User: The target is a cupin type-2 domain-containing protein from Burkholderiaceae, possibly just one domain of it, and the binder is a nanobody.

Target: MNREAFTESLTKDGFPEAVVVTREANTEMDVHAHPFEAKALILEGEMHIRIGDSEQAYKVGDVFHLPANKPHSERYGPDGVTYLVGRK

Starting nanobody: QVQLVESGGGLVQAGGSLRLSCAASGYISSIFAMGWYRQAPGKERELVAGISLRGGSTYYADSVKGRFTISRDNAKNTVYLQMNSLKPEDTAVYYCAAYDLLRPDKDYWGQGTQVTVSS

Computed backbone of the complex, before any changes:
């Protein structure tokens, strides 16, 4: 998905203005949850998100969607990751 | 910046109630969500309850649903956690967290307040 189409989808879904986030190479976040929904487009690098027994990789052009309060863990690729995220 | 000050913890008998408060101050105009987390000794920190400041929707962990209620007072910039029917397994340090819409890499945390539930 390109950045313009993604941004339009965020607006249609009622997300406020999205923000760019960068995460360091080869780091991770242990299982956690947060009280907001997140939808993000990968701009550079890659990340892996694990929910329960399922893990999925996200690379440039991929979109991830995390419901509020969903326990998950994250790890970031060898070049880190940069993504554009809406949260509500 | 944003400062979070928690209060209301303490020692209580099982079956009792406590109300935690989290007062937010500073540059709070872009805070869009707040939550209560807890961490028991030897356990990982877990989200207990959360509230959206944009629509008032709330979230609860299954372990506290029906017993705990999160609420807010916009006039005082304060979020509360009403904890009823407390159990020994609710014993933990409770932390308030706030999330800034414009600073996704900067979460704000209080210092924590101890809740101890005796059997």
């Amino acid at each position: 998905m390109n950045r313009e189409a993604f941004t339009e989808s965020l607006t249609k879904d009622g997300f406020p203005e999205a923000v760019v986030v960068t995460r360091e190479a080869n780091t991770e976040m242990d299982v956690h949850a947060h009280p907001f929904e997140a939808k993000a487009l990968i701009l550079e690098g890659e990340m892996h998100i694990r929910i329960g027994d399922s893990e999925q990789a996200y690379k440039v052009g991929d979109v991830f969607h995390l419901p509020a309060n969903k326990p998950h863990s994250e790890r970031y690729g060898p070049d880190g990751v940069t993504y554009l995220v809406g949260r509500k | 910046q944003v400062q979070l000050v928690e209060s209301g913890g303490g020692l209580v008998q099982a079956g009792g109630s406590l109300r935690l408060s989290c007062a937010a101050s500073g540059y709070i105009s872009s805070i869009f969500a707040m939550g209560w987390y807890r961490q028991a000794p030897g356990k990982e920190r877990e989200l207990v309850a959360g509230i959206s400041l944009r629509g008032g929707s709330t979230y609860y962990a299954d372990s506290v649903k029906g017993r705990f209620t999160i609420s807010r007072d916009n006039a005082k910039n304060t979020v509360y956690l009403q904890m009823n029917s407390l159990k020994p397994e609710d014993t933990a340090v409770y932390y308030c967290a706030a999330y800034d819409l414009l600073r996704p890499d900067k979460d704000y945390w209080g210092q924590g307040t101890q809740v101890t539930v005796s059997s």

What does the site look like?

Expert: It combines the target's strand residues V19, V21, V85, R87 and K88 with loop residues including P16, A33 to F36, A68 and N69. Numbering is sequential along each chain, with no antibody scheme. All structures and outcomes here are computed, not measured.

User: What does S52N do to the nanobody?

Expert: S52, in CDR2, has no steady target contact. Predicted affinity rises, and this mutant becomes the baseline. N52 grazes the target's P35 and K88, while the binder's P104 gains contact with target V85 and R87. The longer side chain may help seat the nanobody.

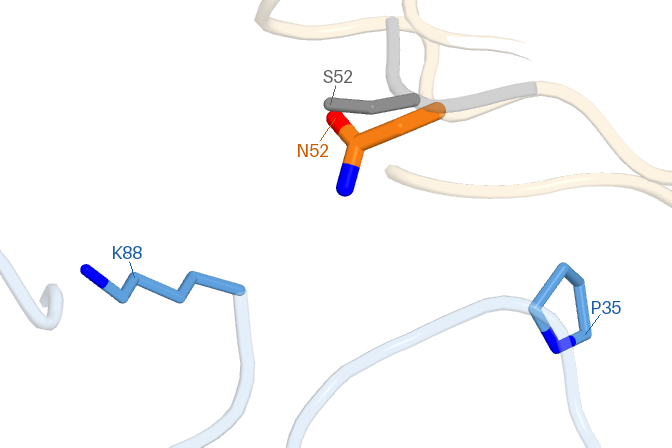
S52N near target P35 and K88, with the old side chain gray, the new one orange and target residues blue. Here and below, any dashes link polar atoms that lie close in one sampled model; only those that persist from model to model count as bonds in the text.

User: What about Y59A/D100N?

Expert: Y59, in CDR2, rests on target N69, and D100, in CDR3, makes a backbone hydrogen bond to target R87. The pair is predicted to bind much worse and is dropped. Both contacts survive, but the binder's Y99 loses target H34, and P104 loses V85 and R87. Either edit might shift CDR3.

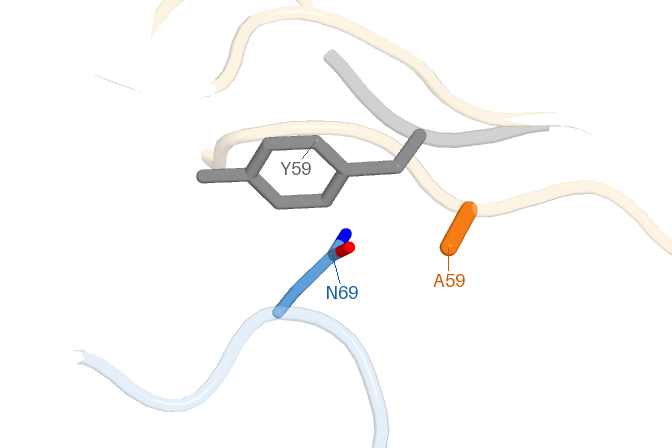
Y59A beside target N69.

User: And F32Y?

Expert: F32, in CDR1, lies against the target's F36, R87 and K88. By the model, this mutant is far less likely to bind, so phenylalanine stays. No reliable pose emerges; perhaps the added hydroxyl has no room or hydrogen-bond partner.

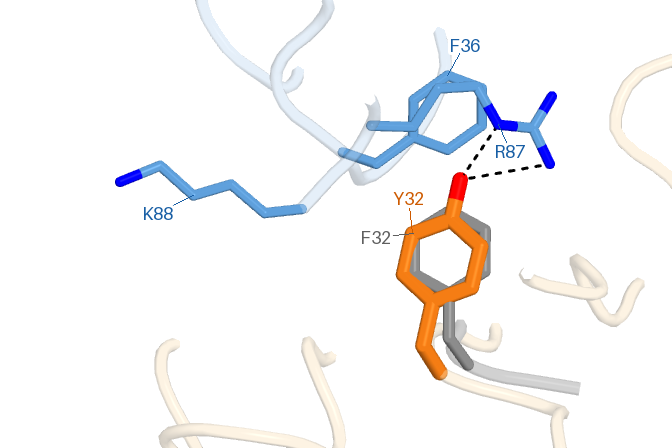
F32Y with target F36, R87 and K88.

User: How does P104D fare?

Expert: P104, in CDR3, covers the target's V19, V21, V85 and R87. Predicted affinity falls sharply, and proline is kept. D104 touches only V21. A charged group probably suits this valine patch poorly, and the loop loses proline's rigidity.

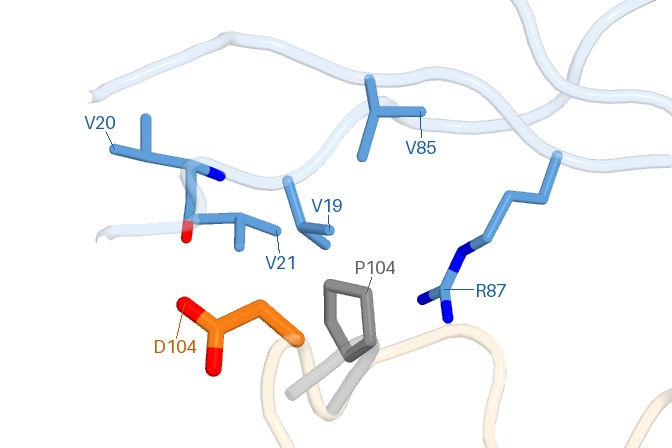
P104D with target V19, V21, V85 and R87.

User: What happens with F32L/N52F?

Expert: F32 sits against target F36, R87 and K88, and N52 skims P35 and K88. The mutant is predicted to bind far worse and is set aside. It has no dependable pose, so lost aromatic packing at 32 and crowding at 52 are only guesses.

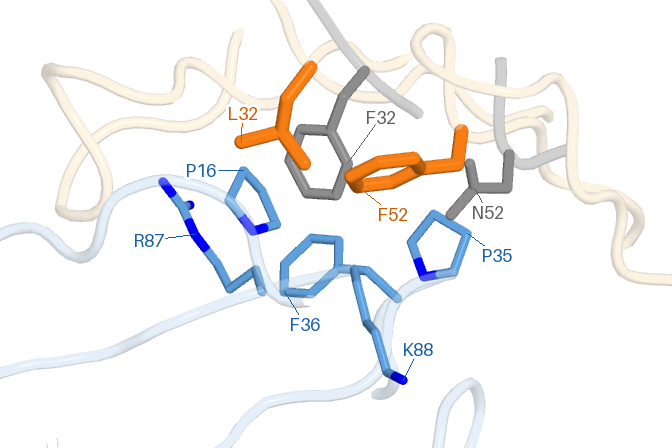
F32L/N52F with target P35, F36, R87 and K88.

User: And Y99M/P104F?

Expert: Y99, in CDR3, lies on the target's H34, P35 and F36, and P104 on the valine patch. Binding becomes much less likely, by the model, and neither edit is kept. The complex cannot be placed with confidence. Replacing both rings may disturb two packing sites at once.

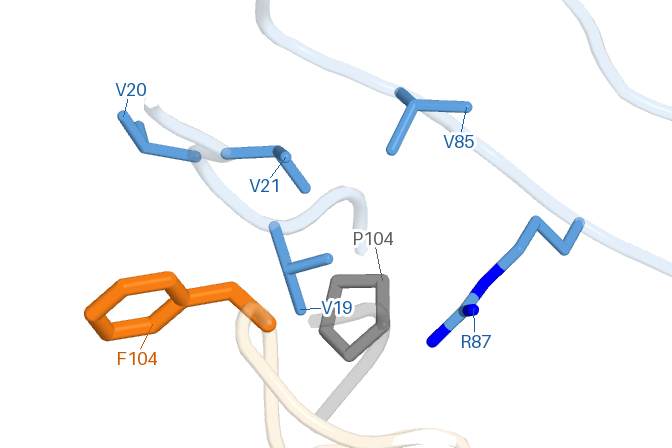
P104F with target V19, V21, V85 and R87.

User: What does G55S/Y99F do?

Expert: G55, in CDR2, makes no consistent target contact, while Y99 meets target H34, P35 and F36. This mutant is predicted to bind better, and both edits join the baseline. F99 keeps those partners, and S55 still has none. Losing a hydroxyl may suit the largely nonpolar surface, or serine may steady CDR2.

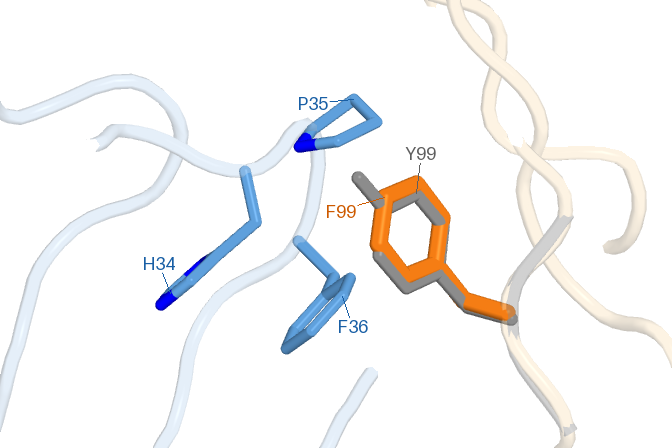
Y99F with target H34, P35 and F36.

User: What about Y59H/L101F?

Expert: Y59 rests on target N69. L101, in CDR3, contacts target P16 and makes a backbone hydrogen bond to R87. Predicted affinity falls steeply, leaving the baseline unchanged. H59 adds a hydrogen bond to N69, but F101 loses both of leucine's interactions and only brushes E17, V19 and R87. That loss may outweigh the gain.

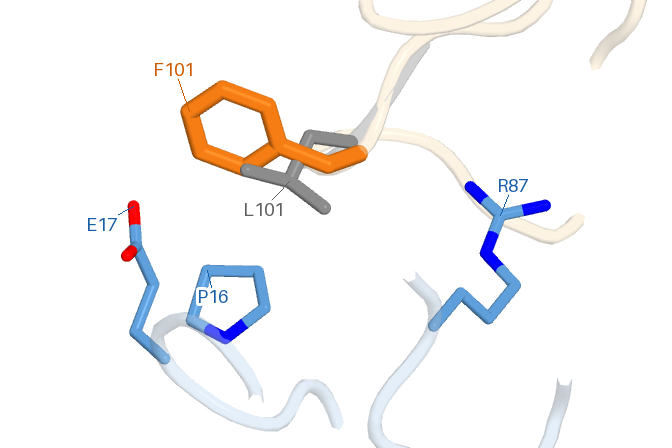
L101F with target P16, E17 and R87.

User: And F32D/P104R?

Expert: F32 contacts target F36, R87 and K88, and P104 the valines and R87. The model makes this pair far less likely to bind, so it is discarded. D32 has no steady partner, and R104 retains only V21. The binder's L101 moves from P16 to F36, R87 and K88, and D100 loses its bond to R87. Charges seem poor substitutes for these nonpolar rings.

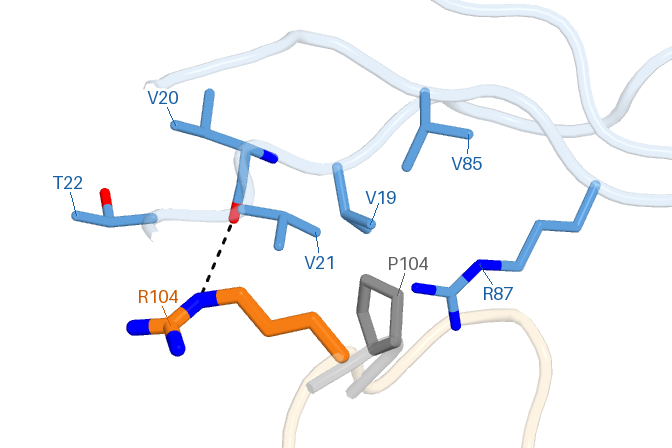
P104R with target V19, V21, V85 and R87.

User: How about M34T/L102F?

Expert: M34, in CDR1, grazes target P35, and L102, in CDR3, grazes V19 and R87. Predicted affinity is about the same, and the baseline stands. The new residues touch those partners just as lightly, which may explain the tolerance.

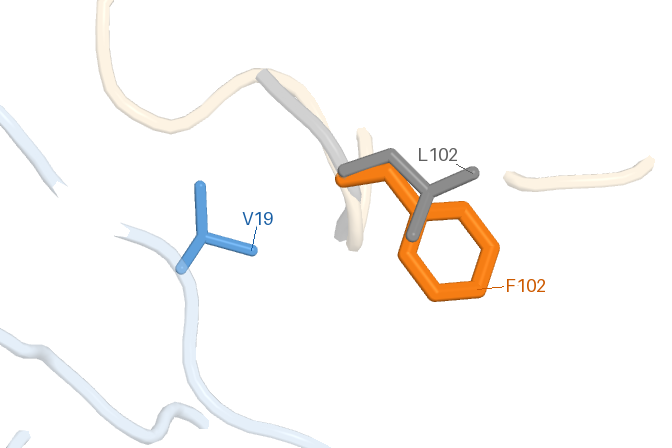
L102F beside target V19.

User: What does P104L do?

Expert: P104 spans the target's V19, V21, V85 and R87. The mutant is predicted to bind much worse, so proline remains. Leucine reaches all the same partners, yet the binder's L101 loses its backbone bond to R87. Hydrophobicity alone seems insufficient; proline probably also shapes CDR3.

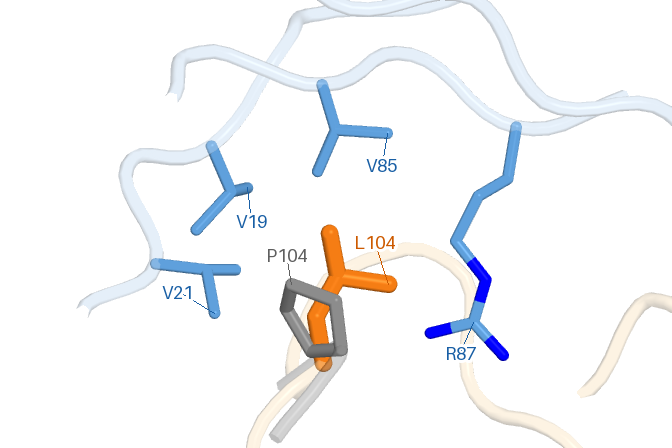
P104L with target V19, V21, V85 and R87.

User: And A33R?

Expert: The binder's A33, in CDR1, lightly touches target P35 and F36. Predicted affinity falls a long way, and alanine stays. R33 packs against both and hydrogen-bonds to the backbone of P35 and K88, while the binder's L47 gains P35. These contacts don't explain the result, though confining a large charged side chain could be costly.

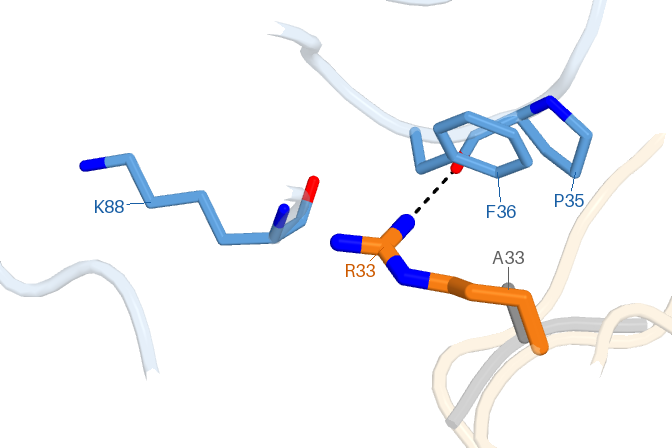
A33R with target P35, F36 and K88.

User: What about G50I/Y59W?

Expert: G50, in CDR2, just reaches target P35, and Y59 lies on N69. This mutant is far less likely to bind, by the model, and is not carried forward. No trustworthy pose is found. Both edits add bulk, so either might crowd the target's loops.

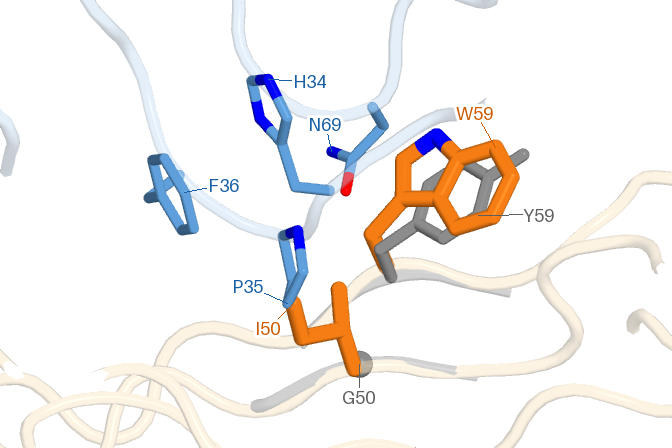
G50I/Y59W laid onto the earlier design's pose, with target H34, P35, F36 and N69.

User: How does I51Y/N52E fare?

Expert: Both CDR2 residues skim target P35, and N52 also skims K88. Much worse binding is predicted, so the baseline holds. Y51 still grazes P35, E52 grazes only K88, and the binder's L47 gains P35. Such small changes leave the cause unclear.

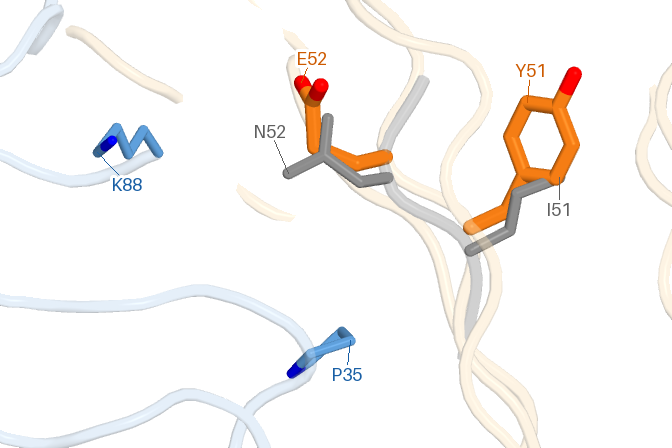
I51Y/N52E with target P35 and K88.

User: And F99Y/R103Y?

Expert: F99 lies on target H34, P35 and F36, while R103, in CDR3, brushes R87. Predicted affinity falls heavily, and both edits are dropped. The tyrosines keep those contacts, but the binder's P104 loses target V85. The restored hydroxyl or the lost arginine may nudge the loop.

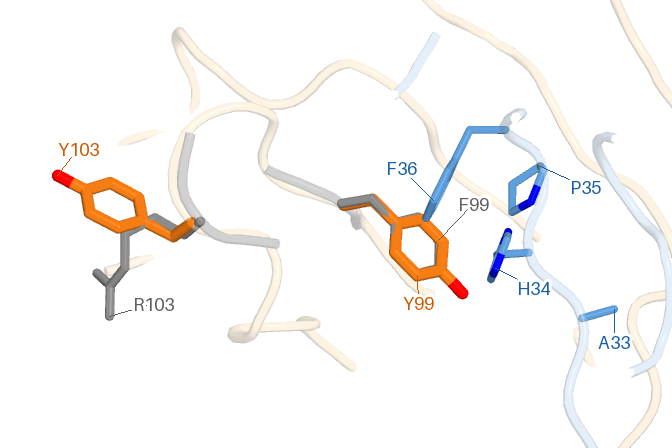
F99Y/R103Y with target A33, H34, P35 and F36.

User: What happens with M34L/D100F?

Expert: M34 is in slight contact with target P35, and D100 bonds through its backbone to R87. The pair is predicted to bind far worse and is left behind. Both contacts persist, and the binder's E44 gains target V31, so contacts give no explanation. Aspartate's charge might matter near R87.

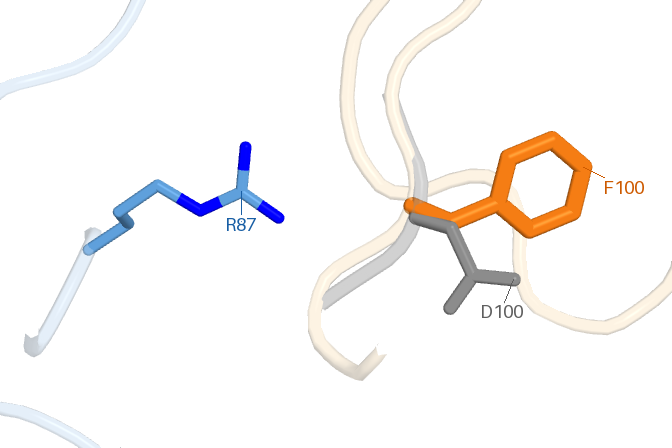
D100F beside target R87.

User: What about I51V/N52D?

Expert: I51 and N52 sit at the edge of target P35, with N52 also near K88. By the model, binding is much less likely, so neither edit stays. There is no reliable pose. As with glutamate, an acid at 52 shows no benefit from the nearby lysine, although both mutants also change 51.

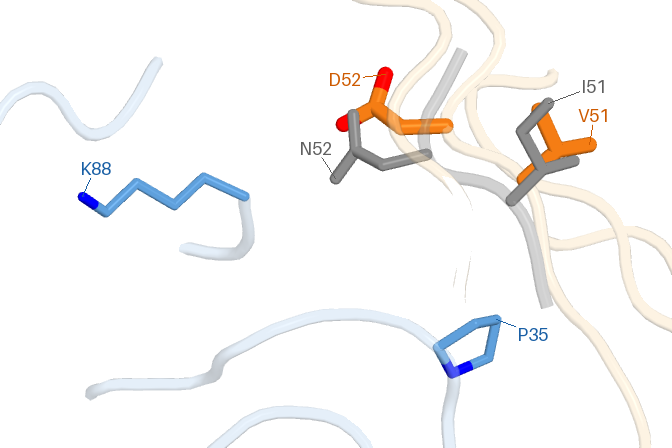
I51V/N52D with target P35 and K88.

User: And Y59E/L102M?

Expert: Y59 rests on target N69, and L102 only brushes V19 and R87. Predicted affinity rises, making this the baseline. E59 contacts both A68 and N69, and M102 settles against V19. The binder's Y60 gains a backbone hydrogen bond to N69, and L47 gains P35. The fit seems closer at both ends of the site, though neither edit can be credited alone.

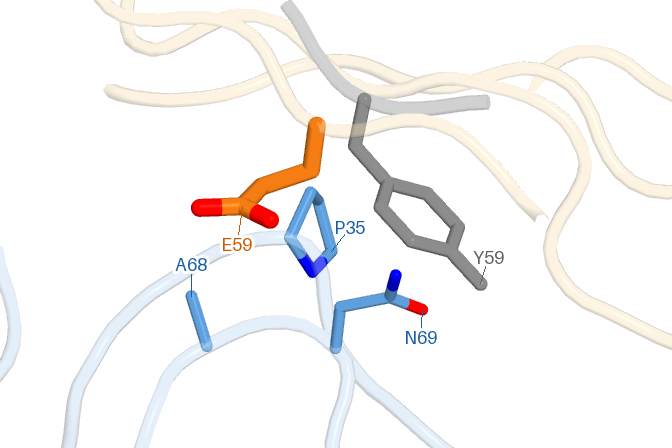
Y59E with target P35, A68 and N69.

User: Which design is best overall?

Expert: The one carrying S52N/G55S/Y59E/Y99F/L102M. It is predicted to bind far better than the start, with a confidently modelled interface.

Final nanobody: QVQLVESGGGLVQAGGSLRLSCAASGYISSIFAMGWYRQAPGKERELVAGINLRSGSTEYADSVKGRFTISRDNAKNTVYLQMNSLKPEDTAVYYCAAFDLMRPDKDYWGQGTQVTVSS

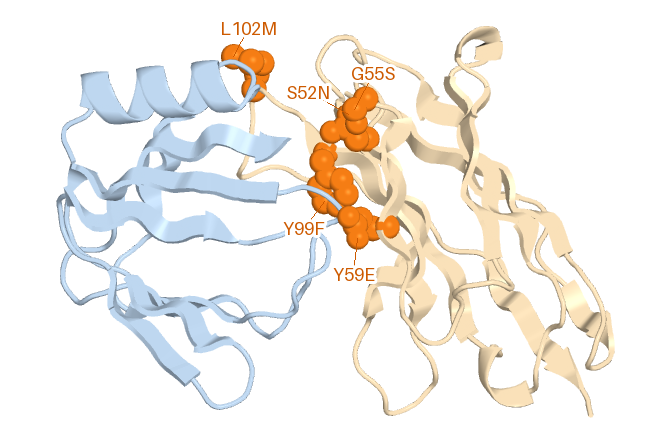
The final complex, with the target pale blue, the binder pale orange and side chains that differ from the start as orange spheres.

User: What does this target want from a binder?

Expert: The predictions favor nonpolar packing supported by backbone hydrogen bonds. They favor phenylalanine at binder position 32, against target F36, R87 and K88, and proline at 104, over the valines. The binder's D100 and L101 hold the backbone bonds to R87, with L101 also covering P16.

Along the target's A33 to F36 loop, the favored design has an aromatic ring at 99, a small residue at 33, and framework residues Y37 and L47, which go untested. Neutral, polar asparagine at 52 helps predicted binding by itself. S55, E59, F99 and M102 are supported only as parts of paired edits.

The predictions argue against replacing the binder's F32 or P104, even with similar residues, and against arginine at 33. Paired edits suggest caution with acids at 52 and extra bulk at 50 or 101. Added hydrogen bonds alone do not ensure better predicted binding.